Designing a minibinder against a Shewanella CIA30 family protein

How does a small helical binder grip a surface that mixes greasy side chains with charged and polar ones? The site on this CIA30 family protein from Shewanella is built from strands, loops and a little helix. Covering its nonpolar groups releases water, but any polar group buried along with them needs a new partner.

Target sequence: MINIGQWQIINDTVMGGVSRSQVDTVNRQLHFSGTVSIANNGGFASIKAPISISPVNSTPAVLNPNKPTIKITVKGDGNCYQLRLQTCESIYDSPKNYQSYFTTAANQWQHFYFSHEQFVESYRGQVFPQRPHPNLAALSHIGFLIANQRNQDFHLIIGNIELIDANQTLN

The starting binder has 64 residues and meets the target through two helices and loop segments: PESLDDMTLSELRDRAKSMAKALRKLAKNDDDENYDWLVDPGGMTFLMLLAKIAEKEAEEERAQ

Modelled complex:
């Protein structure tokens, strides 16, 4: 069971950029939209939310498996986006960031499936594909980012985010 | 410009200097609760800019 908290907008204004975005819930769907600008050392827009995963009470060892998959159901605009994860193993460890890209078709509902192996650790923009993949049991935050190095309007509708058993993706 | 592709090599290099300064300043404010999430996309855009500069340098070398 996934519990997602409040979405926070995090745009390139931290670098002096001028990208603008909003996140709204419309008809139980999350709308992430705005304008990316490369002006003033900018070029990205993002949203981030705390997330927790609770085991479904029946056979806890089944949901502790090495293979949970994140499934997202989105309606995009033809843009390429990142799904971003942050994990924190303990209060004494620094958080770790991970990313995986997905490219949307314009105005079409799509499903994307992300096993833990599809994420790569990133630090200060550099990716480390040889480092371990995320431990989804330590997942603390989830997010979406757009950064295509051009001025553009964007609109990503997120209809659902769910954790599923890897065996369910084979059908 | 609408994208990095519309910028001259000189403009891209000036942007790289400016962006490096912005990133160093951001790195000094490391007590922000969103710090790791904030610095990562900024660093990514900087590395993409450096890749674009290298691409344009190769194009200009072939054109002379």
């Amino acid at each position: 069971m996934i519990n997602i908290g409040q979405w926070q907008i995090i745009n390139d204004t931290v670098m002096g950029g001028v990208s603008r975005s909003q996140v709204d819930t419309v008809n139980r769907q999350l709308h992430f939209s705005g304008t990316v600008s490369i002006a003033n050392n900018g070029g990205f827009a993002s949203i981030k939310a705390p997330i927790s995963i609770s085991p479904v009470n029946s056979t806890p060892a089944v949901l502790n498996p090495n293979k949970p998959t994140i499934k997202i159901t989105v309606k995009g605009d033809g843009n390429c986006y990142q799904l971003r994860l942050q994990t924190c193993e303990s209060i004494y460890d620094s958080p770790k960031n991970y990313q995986s890209y997905f490219t949307t078709a314009a105005n079409q509902w799509q499903h994307f499936y992300f096993s833990h192996e599809q994420f790569v650790e990133s630090y200060r923009g550099q990716v480390f594909p040889q480092r371990p993949h995320p431990n989804l049991a330590a997942l603390s935050h989830i997010g979406f980012l757009i950064a295509n190095q051009r001025n553009q309007d964007f609109h990503l509708i997120i209809g659902n985010i769910e954790l599923i058993d890897a065996n369910q993706t084979l059908n | 410009p609408e994208s990095l592709d519309d910028m001259t090599l000189s403009e891209l290099r000036d942007r790289a200097k400016s962006m490096a300064k912005a990133l160093r300043k951001l790195a000094k404010n490391d007590d922000d609760e969103n710090y790791d999430w904030l610095v990562d996309p900024g660093g990514m855009t900087f590395l993409m800019l450096l890749a674009k500069i290298a691409e344009k340098e190769a194009e200009e070398e072939r054109a002379q």

All structures and binding effects described here are predictions from a model, not laboratory measurements. Each design is made from the best design so far and compared with it, and substitutions are carried forward only when predicted binding improves.

1. Problem: What happens when G43Q gives a glycine in the binder's second helix a side chain?

Solution: Predicted binding is about the same. The glycine only grazes target R124 and G125, whereas the glutamine rests against R124. There is room for a side chain here, but the added contact brings no evident benefit.

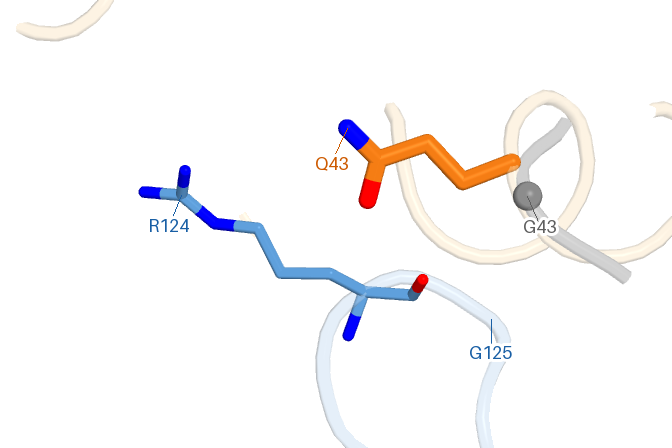
G43Q beside target R124 and G125, with the old side chain in gray, the new one in orange and target residues in blue. Each close-up shows one of several predicted models, with close polar atoms joined by dashes; only those that persist from model to model count as bonds in the text.

2. Problem: How does the binder fare with R15I+W37Q, one substitution in each helix?

Solution: It is predicted to bind about as well as before. Binder R15 hydrogen bonds to the backbone of target I38 and G42, while isoleucine merely brushes target N41. Binder W37 lies across target I10, K48, R84, Q86 and G143, and glutamine trades all that for a hydrogen bond to K48. A long roster of contacts need not make a residue indispensable.

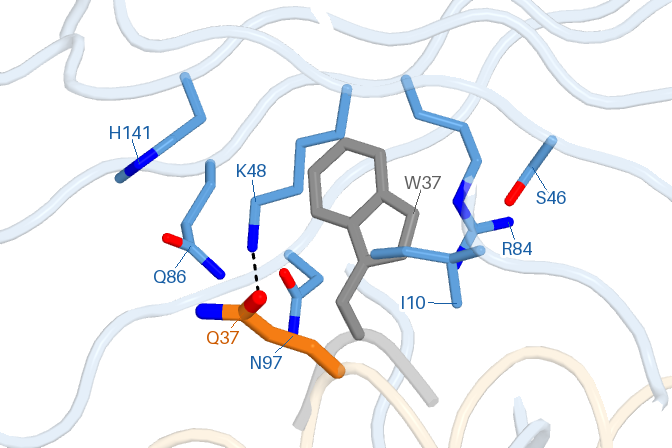
W37Q with target I10, K48, R84 and Q86.

3. Problem: What if the same tryptophan becomes an acid, W37E?

Solution: Again, predicted binding hardly changes. The glutamate still touches target I10 and K48 and forms a salt bridge with the lysine. Both replacements at this position find a polar partner in K48, which may offset the loss of the ring.

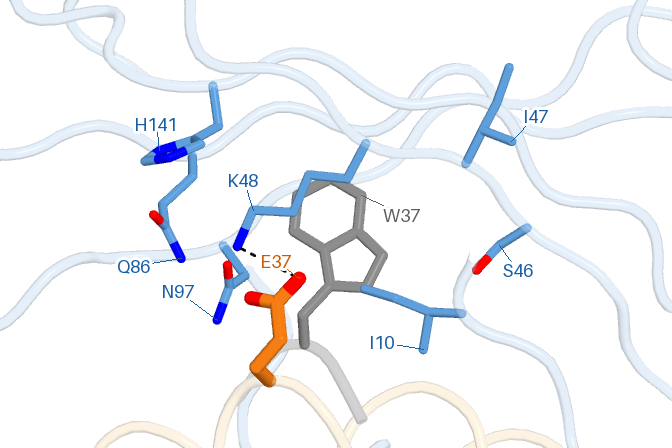
W37E with target I10, K48 and Q86.

4. Problem: Does L26M, in the first helix, make a difference?

Solution: The substitution is computed to be neutral. Leucine and methionine both lean on target V14, and either nonpolar chain seems able to cover it.

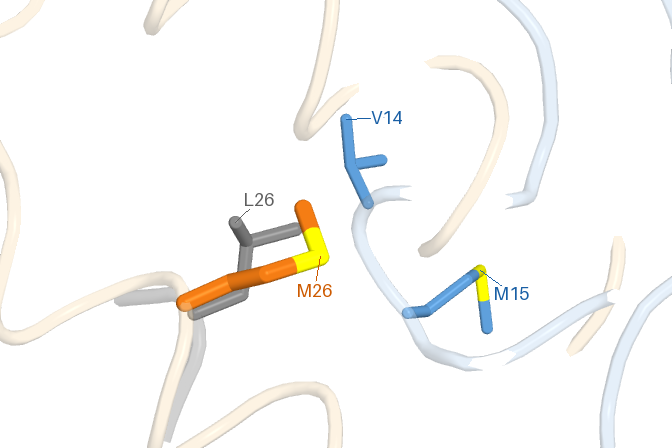
L26M beside target V14 and M15.

5. Problem: What follows from D40S, in the second helix?

Solution: This design is predicted to bind much worse. Binder D40 forms a salt bridge with target R84 and hydrogen bonds to S122 and the backbone of R124 and G125. Serine, shorter and uncharged, only skims these residues. The likely cost is a carboxylate that ties a strand arginine and the neighboring loop to the binder at once.

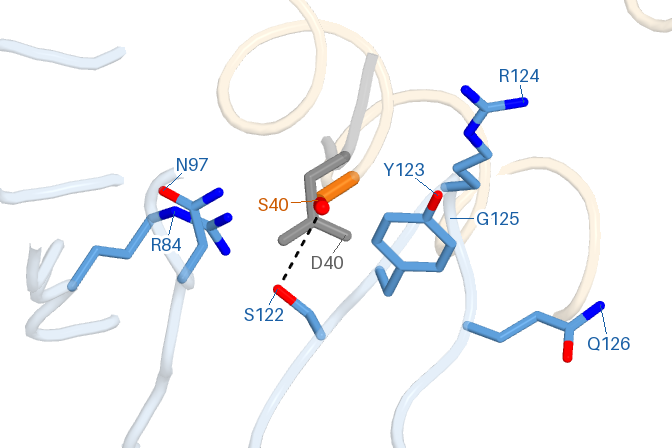
D40S with target R84, S122, R124 and G125.

6. Problem: Where does E2D+R15L, altering the N-terminal loop and the first helix, leave the binder?

Solution: Predicted binding stays level. Aspartate preserves the glutamate's hydrogen bonds to target N151, including the one between backbones. Leucine gives up the arginine's bonds to target I38 and G42, a further hint that they are dispensable.

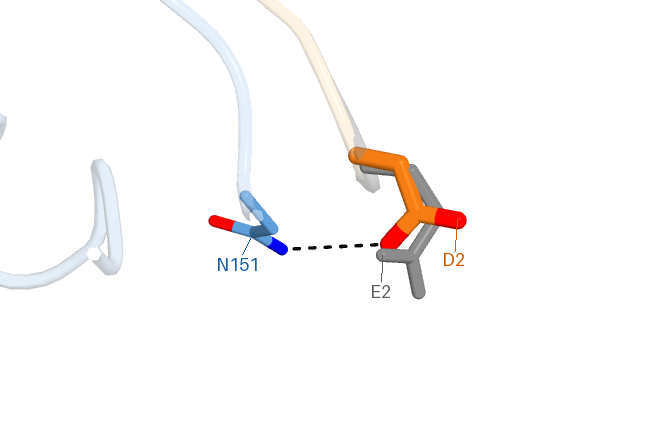
E2D beside target N151.

7. Problem: How does a nonpolar residue do at binder position 40, as in D40L?

Solution: The substitution is computed to be strongly unfavorable. Leucine reaches target R84 and S122, but the aspartate's salt bridge and hydrogen bonds are gone. Together with the serine result, this suggests that the site needs charge and hydrogen-bond acceptors, and that filling the space is not enough.

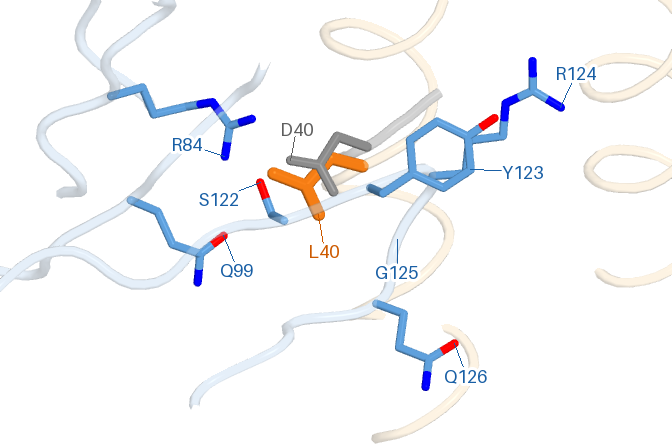
D40L with target R84, S122, R124 and G125.

8. Problem: What comes of replacing two leucines with L26R+L38V?

Solution: Predicted binding is far weaker, and the binder shifts on the target. Both leucines originally touch target V14. Now the arginine lies against target M15, and the valine contacts target I10 and F44, while binder M19 and L23 lose hold of M15. A new salt bridge from binder D30 to target R124 does not compensate. Disturbing the nonpolar cover of V14 and M15 is a plausible cause, but neither substitution can be blamed alone.

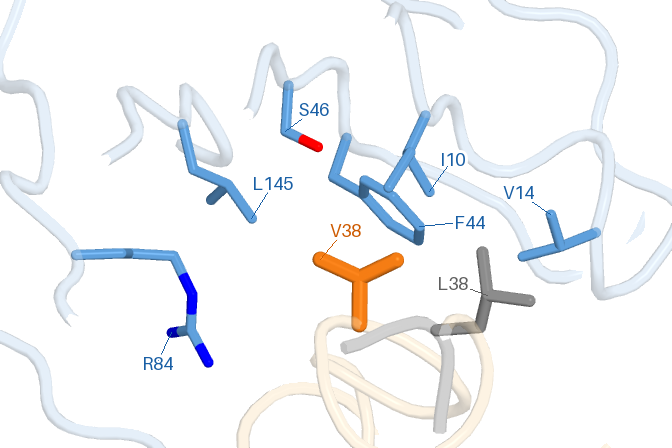
L38V with target I10, V14 and F44.

9. Problem: What is the effect of T45V, in the second helix?

Solution: The design is predicted to bind better. Threonine makes only glancing contact with target M15, G43, F44 and Q149, whereas valine settles against G43 and F44. The two side chains have nearly the same shape, with a methyl in place of a hydroxyl, so the gain probably comes from presenting a nonpolar group to the phenylalanine. T45V is carried forward in the new best design so far.

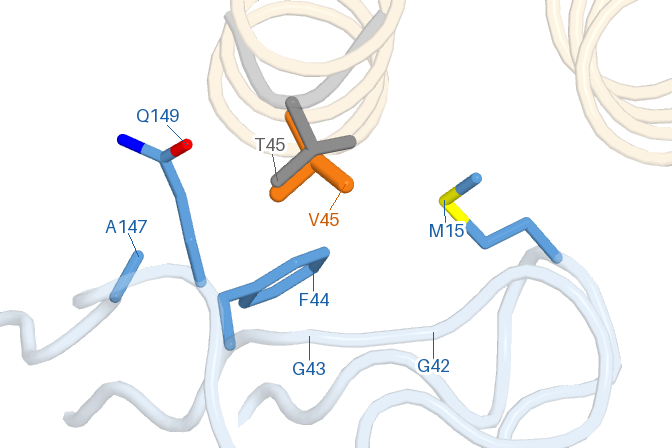
T45V with target M15, G43, F44 and Q149.

10. Problem: On this new background, what does R15Q do?

Solution: It leaves predicted binding essentially unchanged. Glutamine keeps the arginine's hydrogen bond to the backbone of target I38, though it loses contact with N41. The position does not appear to need a positive charge.

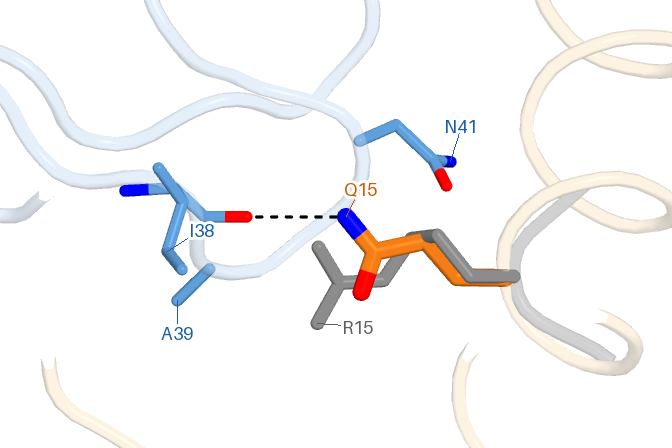
R15Q with target I38, A39 and N41.

11. Problem: How does L4K+M19Q, in the N-terminal loop and the first helix, turn out?

Solution: The pair is computed to be highly unfavorable. Binder L4 rests on target Q149 and shares a backbone hydrogen bond with it, but lysine makes no lasting contact, and binder P1 and E2 also let go of target N151. At position 19, glutamine stays against target N41 but loses the methionine's contact with target M15. That contact also vanishes in several neutral designs, so release of the N-terminal loop is the likelier explanation, although the substitutions are not tested separately.

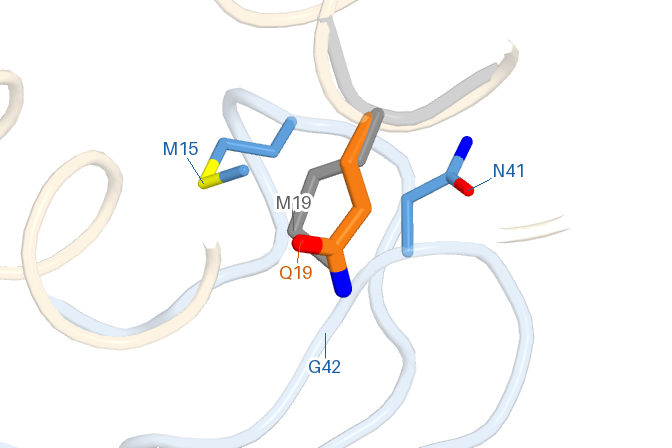
M19Q with target M15, N41 and G42.

12. Problem: What results when L38A+D40S shortens two side chains in the second helix?

Solution: This binder is predicted to bind worse. Alanine touches target V14 in place of the leucine's contact with I10. Serine this time hydrogen bonds to target R84 and S122 and keeps the backbone link to G125, yet it cannot form the salt bridge. The result fits a need for the charge at position 40, though the alanine's share is unknown.

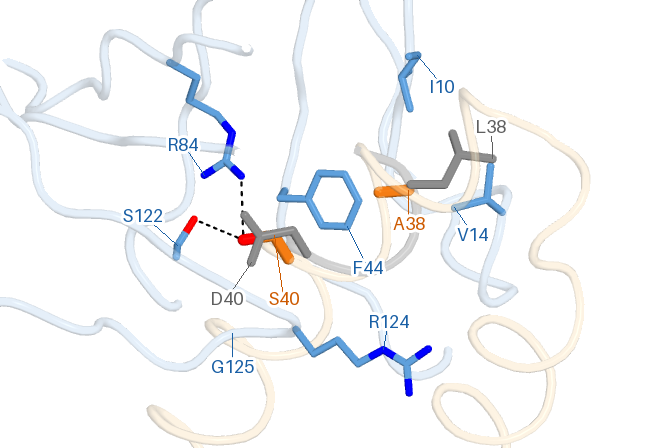
L38A+D40S with target I10, V14, R84, S122 and G125.

13. Problem: Further along the second helix, what does M48Q change?

Solution: Predicted binding is neither stronger nor weaker. Like methionine, glutamine lies against target Q149, and it adds a hydrogen bond to the backbone of target A147. An amide must shed water to make such a bond, which may cancel the gain.

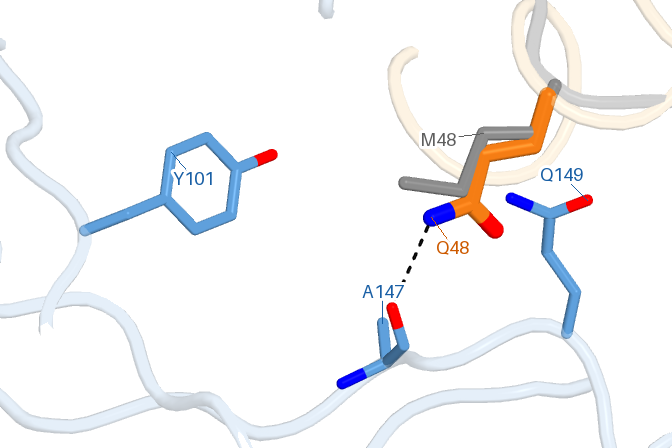
M48Q with target Y101, A147 and Q149.

14. Problem: What happens when G42E puts an acid in the binder's second helix?

Solution: The computed effect is negligible. Glycine is scarcely in contact with target M15 and F44, and glutamate presses against both. It finds no salt bridge, so the extra packing may be offset by placing a charge near nonpolar groups.

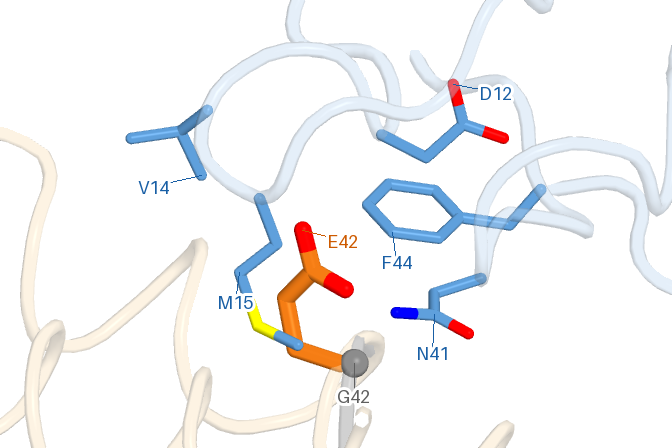
G42E with target V14, M15 and F44.

15. Problem: How does the binder respond to V39A?

Solution: It is predicted to bind much as before. Alanine still touches target R124, as valine does, so the extra methyl groups apparently contribute little.

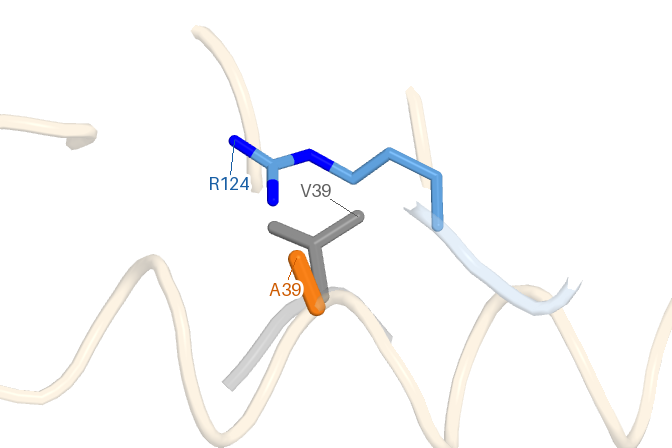
V39A beside target R124.

16. Problem: And what of L47R, which adds a positive charge to the second helix?

Solution: Predicted binding holds steady. Arginine lies along target G125 and Q126 just as leucine does. Its hydrocarbon stem can probably supply the same contact while the charged tip stays in water.

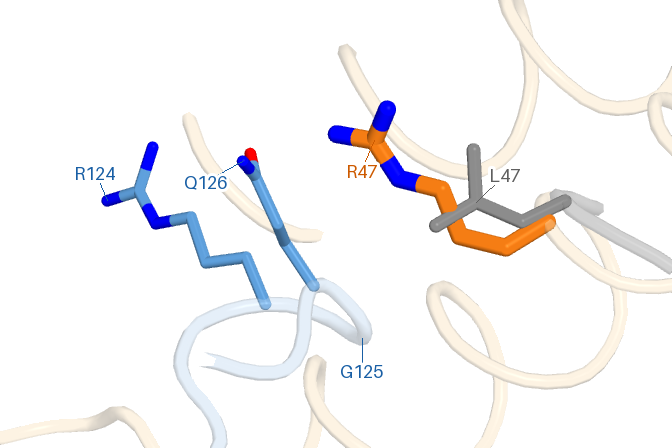
L47R with target R124, G125 and Q126.

17. Problem: What does Y35K+P41L, both in the second helix, do?

Solution: Predicted binding is stronger. Binder Y35 touches and hydrogen bonds to target R124, whereas lysine has no persistent partner. Leucine retains the proline's contacts with target F44 and L145 and extends to R84, and binder N34 gains contacts with target Q8 and I10. Leucine may fill the nonpolar patch more fully, and removing proline may relax the helix, but neither substitution can be credited alone. Both are carried forward in the new best design so far.

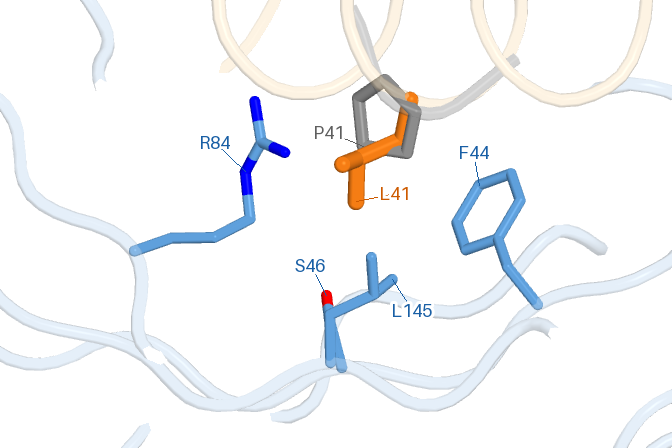
P41L with target F44, R84 and L145.

18. Problem: What is the result of A27I+L41A, enlarging one side chain and shrinking another?

Solution: The pair is computed to be neutral. Isoleucine rests on target R124, which the alanine at position 27 hardly reaches. At position 41, alanine keeps target F44 but loses R84 and L145. Either the effects cancel or leucine's bulk matters little, so the previous gain cannot safely be assigned to its packing.

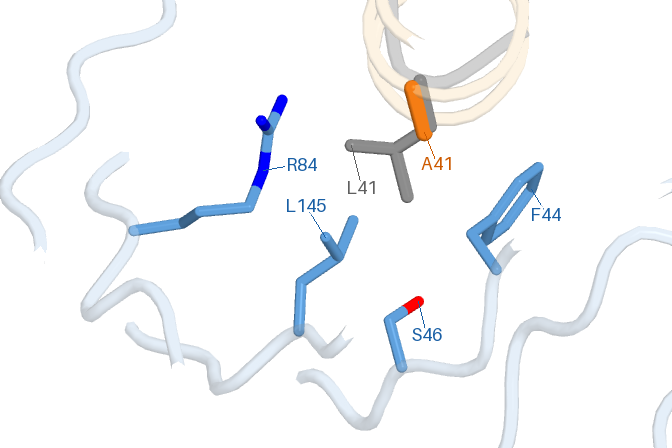
L41A with target F44, R84 and L145.

The best design overall is design 17, carrying Y35K+P41L+T45V. It is predicted to bind far better than the starting binder, and its interface is modelled with confidence.

Final sequence: PESLDDMTLSELRDRAKSMAKALRKLAKNDDDENKDWLVDLGGMVFLMLLAKIAEKEAEEERAQ

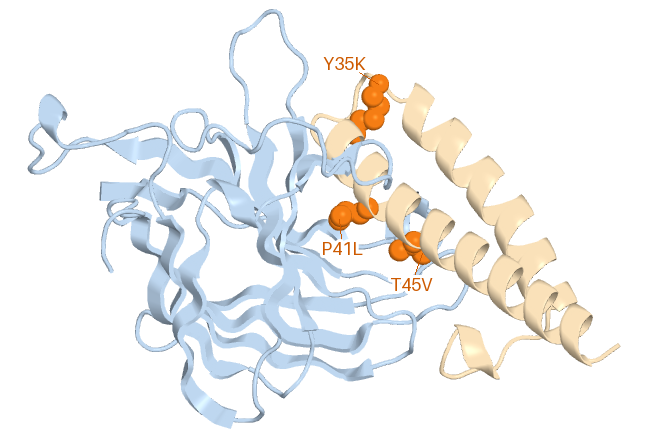
The final complex, with the target in pale blue, the binder in pale orange and side chains that differ from the start as orange spheres.

What, then, does this target want? Above all, the predictions favor aspartate at binder position 40, paired with target R84 and hydrogen bonded to S122 and the R124 and G125 backbone. Beside it they favor nonpolar cover for target F44, most clearly valine at position 45. Leucine at 41 also fits, though its benefit appears only together with Y35K.

On evidence from paired substitutions, the predictions also favor keeping nonpolar residues at binder positions 26 and 38, over target V14 and I10, along with M19 against target M15 and L4 holding the N-terminal loop to target Q149 and N151. Binder positions 2, 15, 37, 39, 42, 43, 47 and 48 tolerate the replacements tried, and new contacts there bring no predicted gain. The changes to avoid are those that remove the charge at position 40, loosen the N-terminal loop, or put a charge at 26 while trimming 38.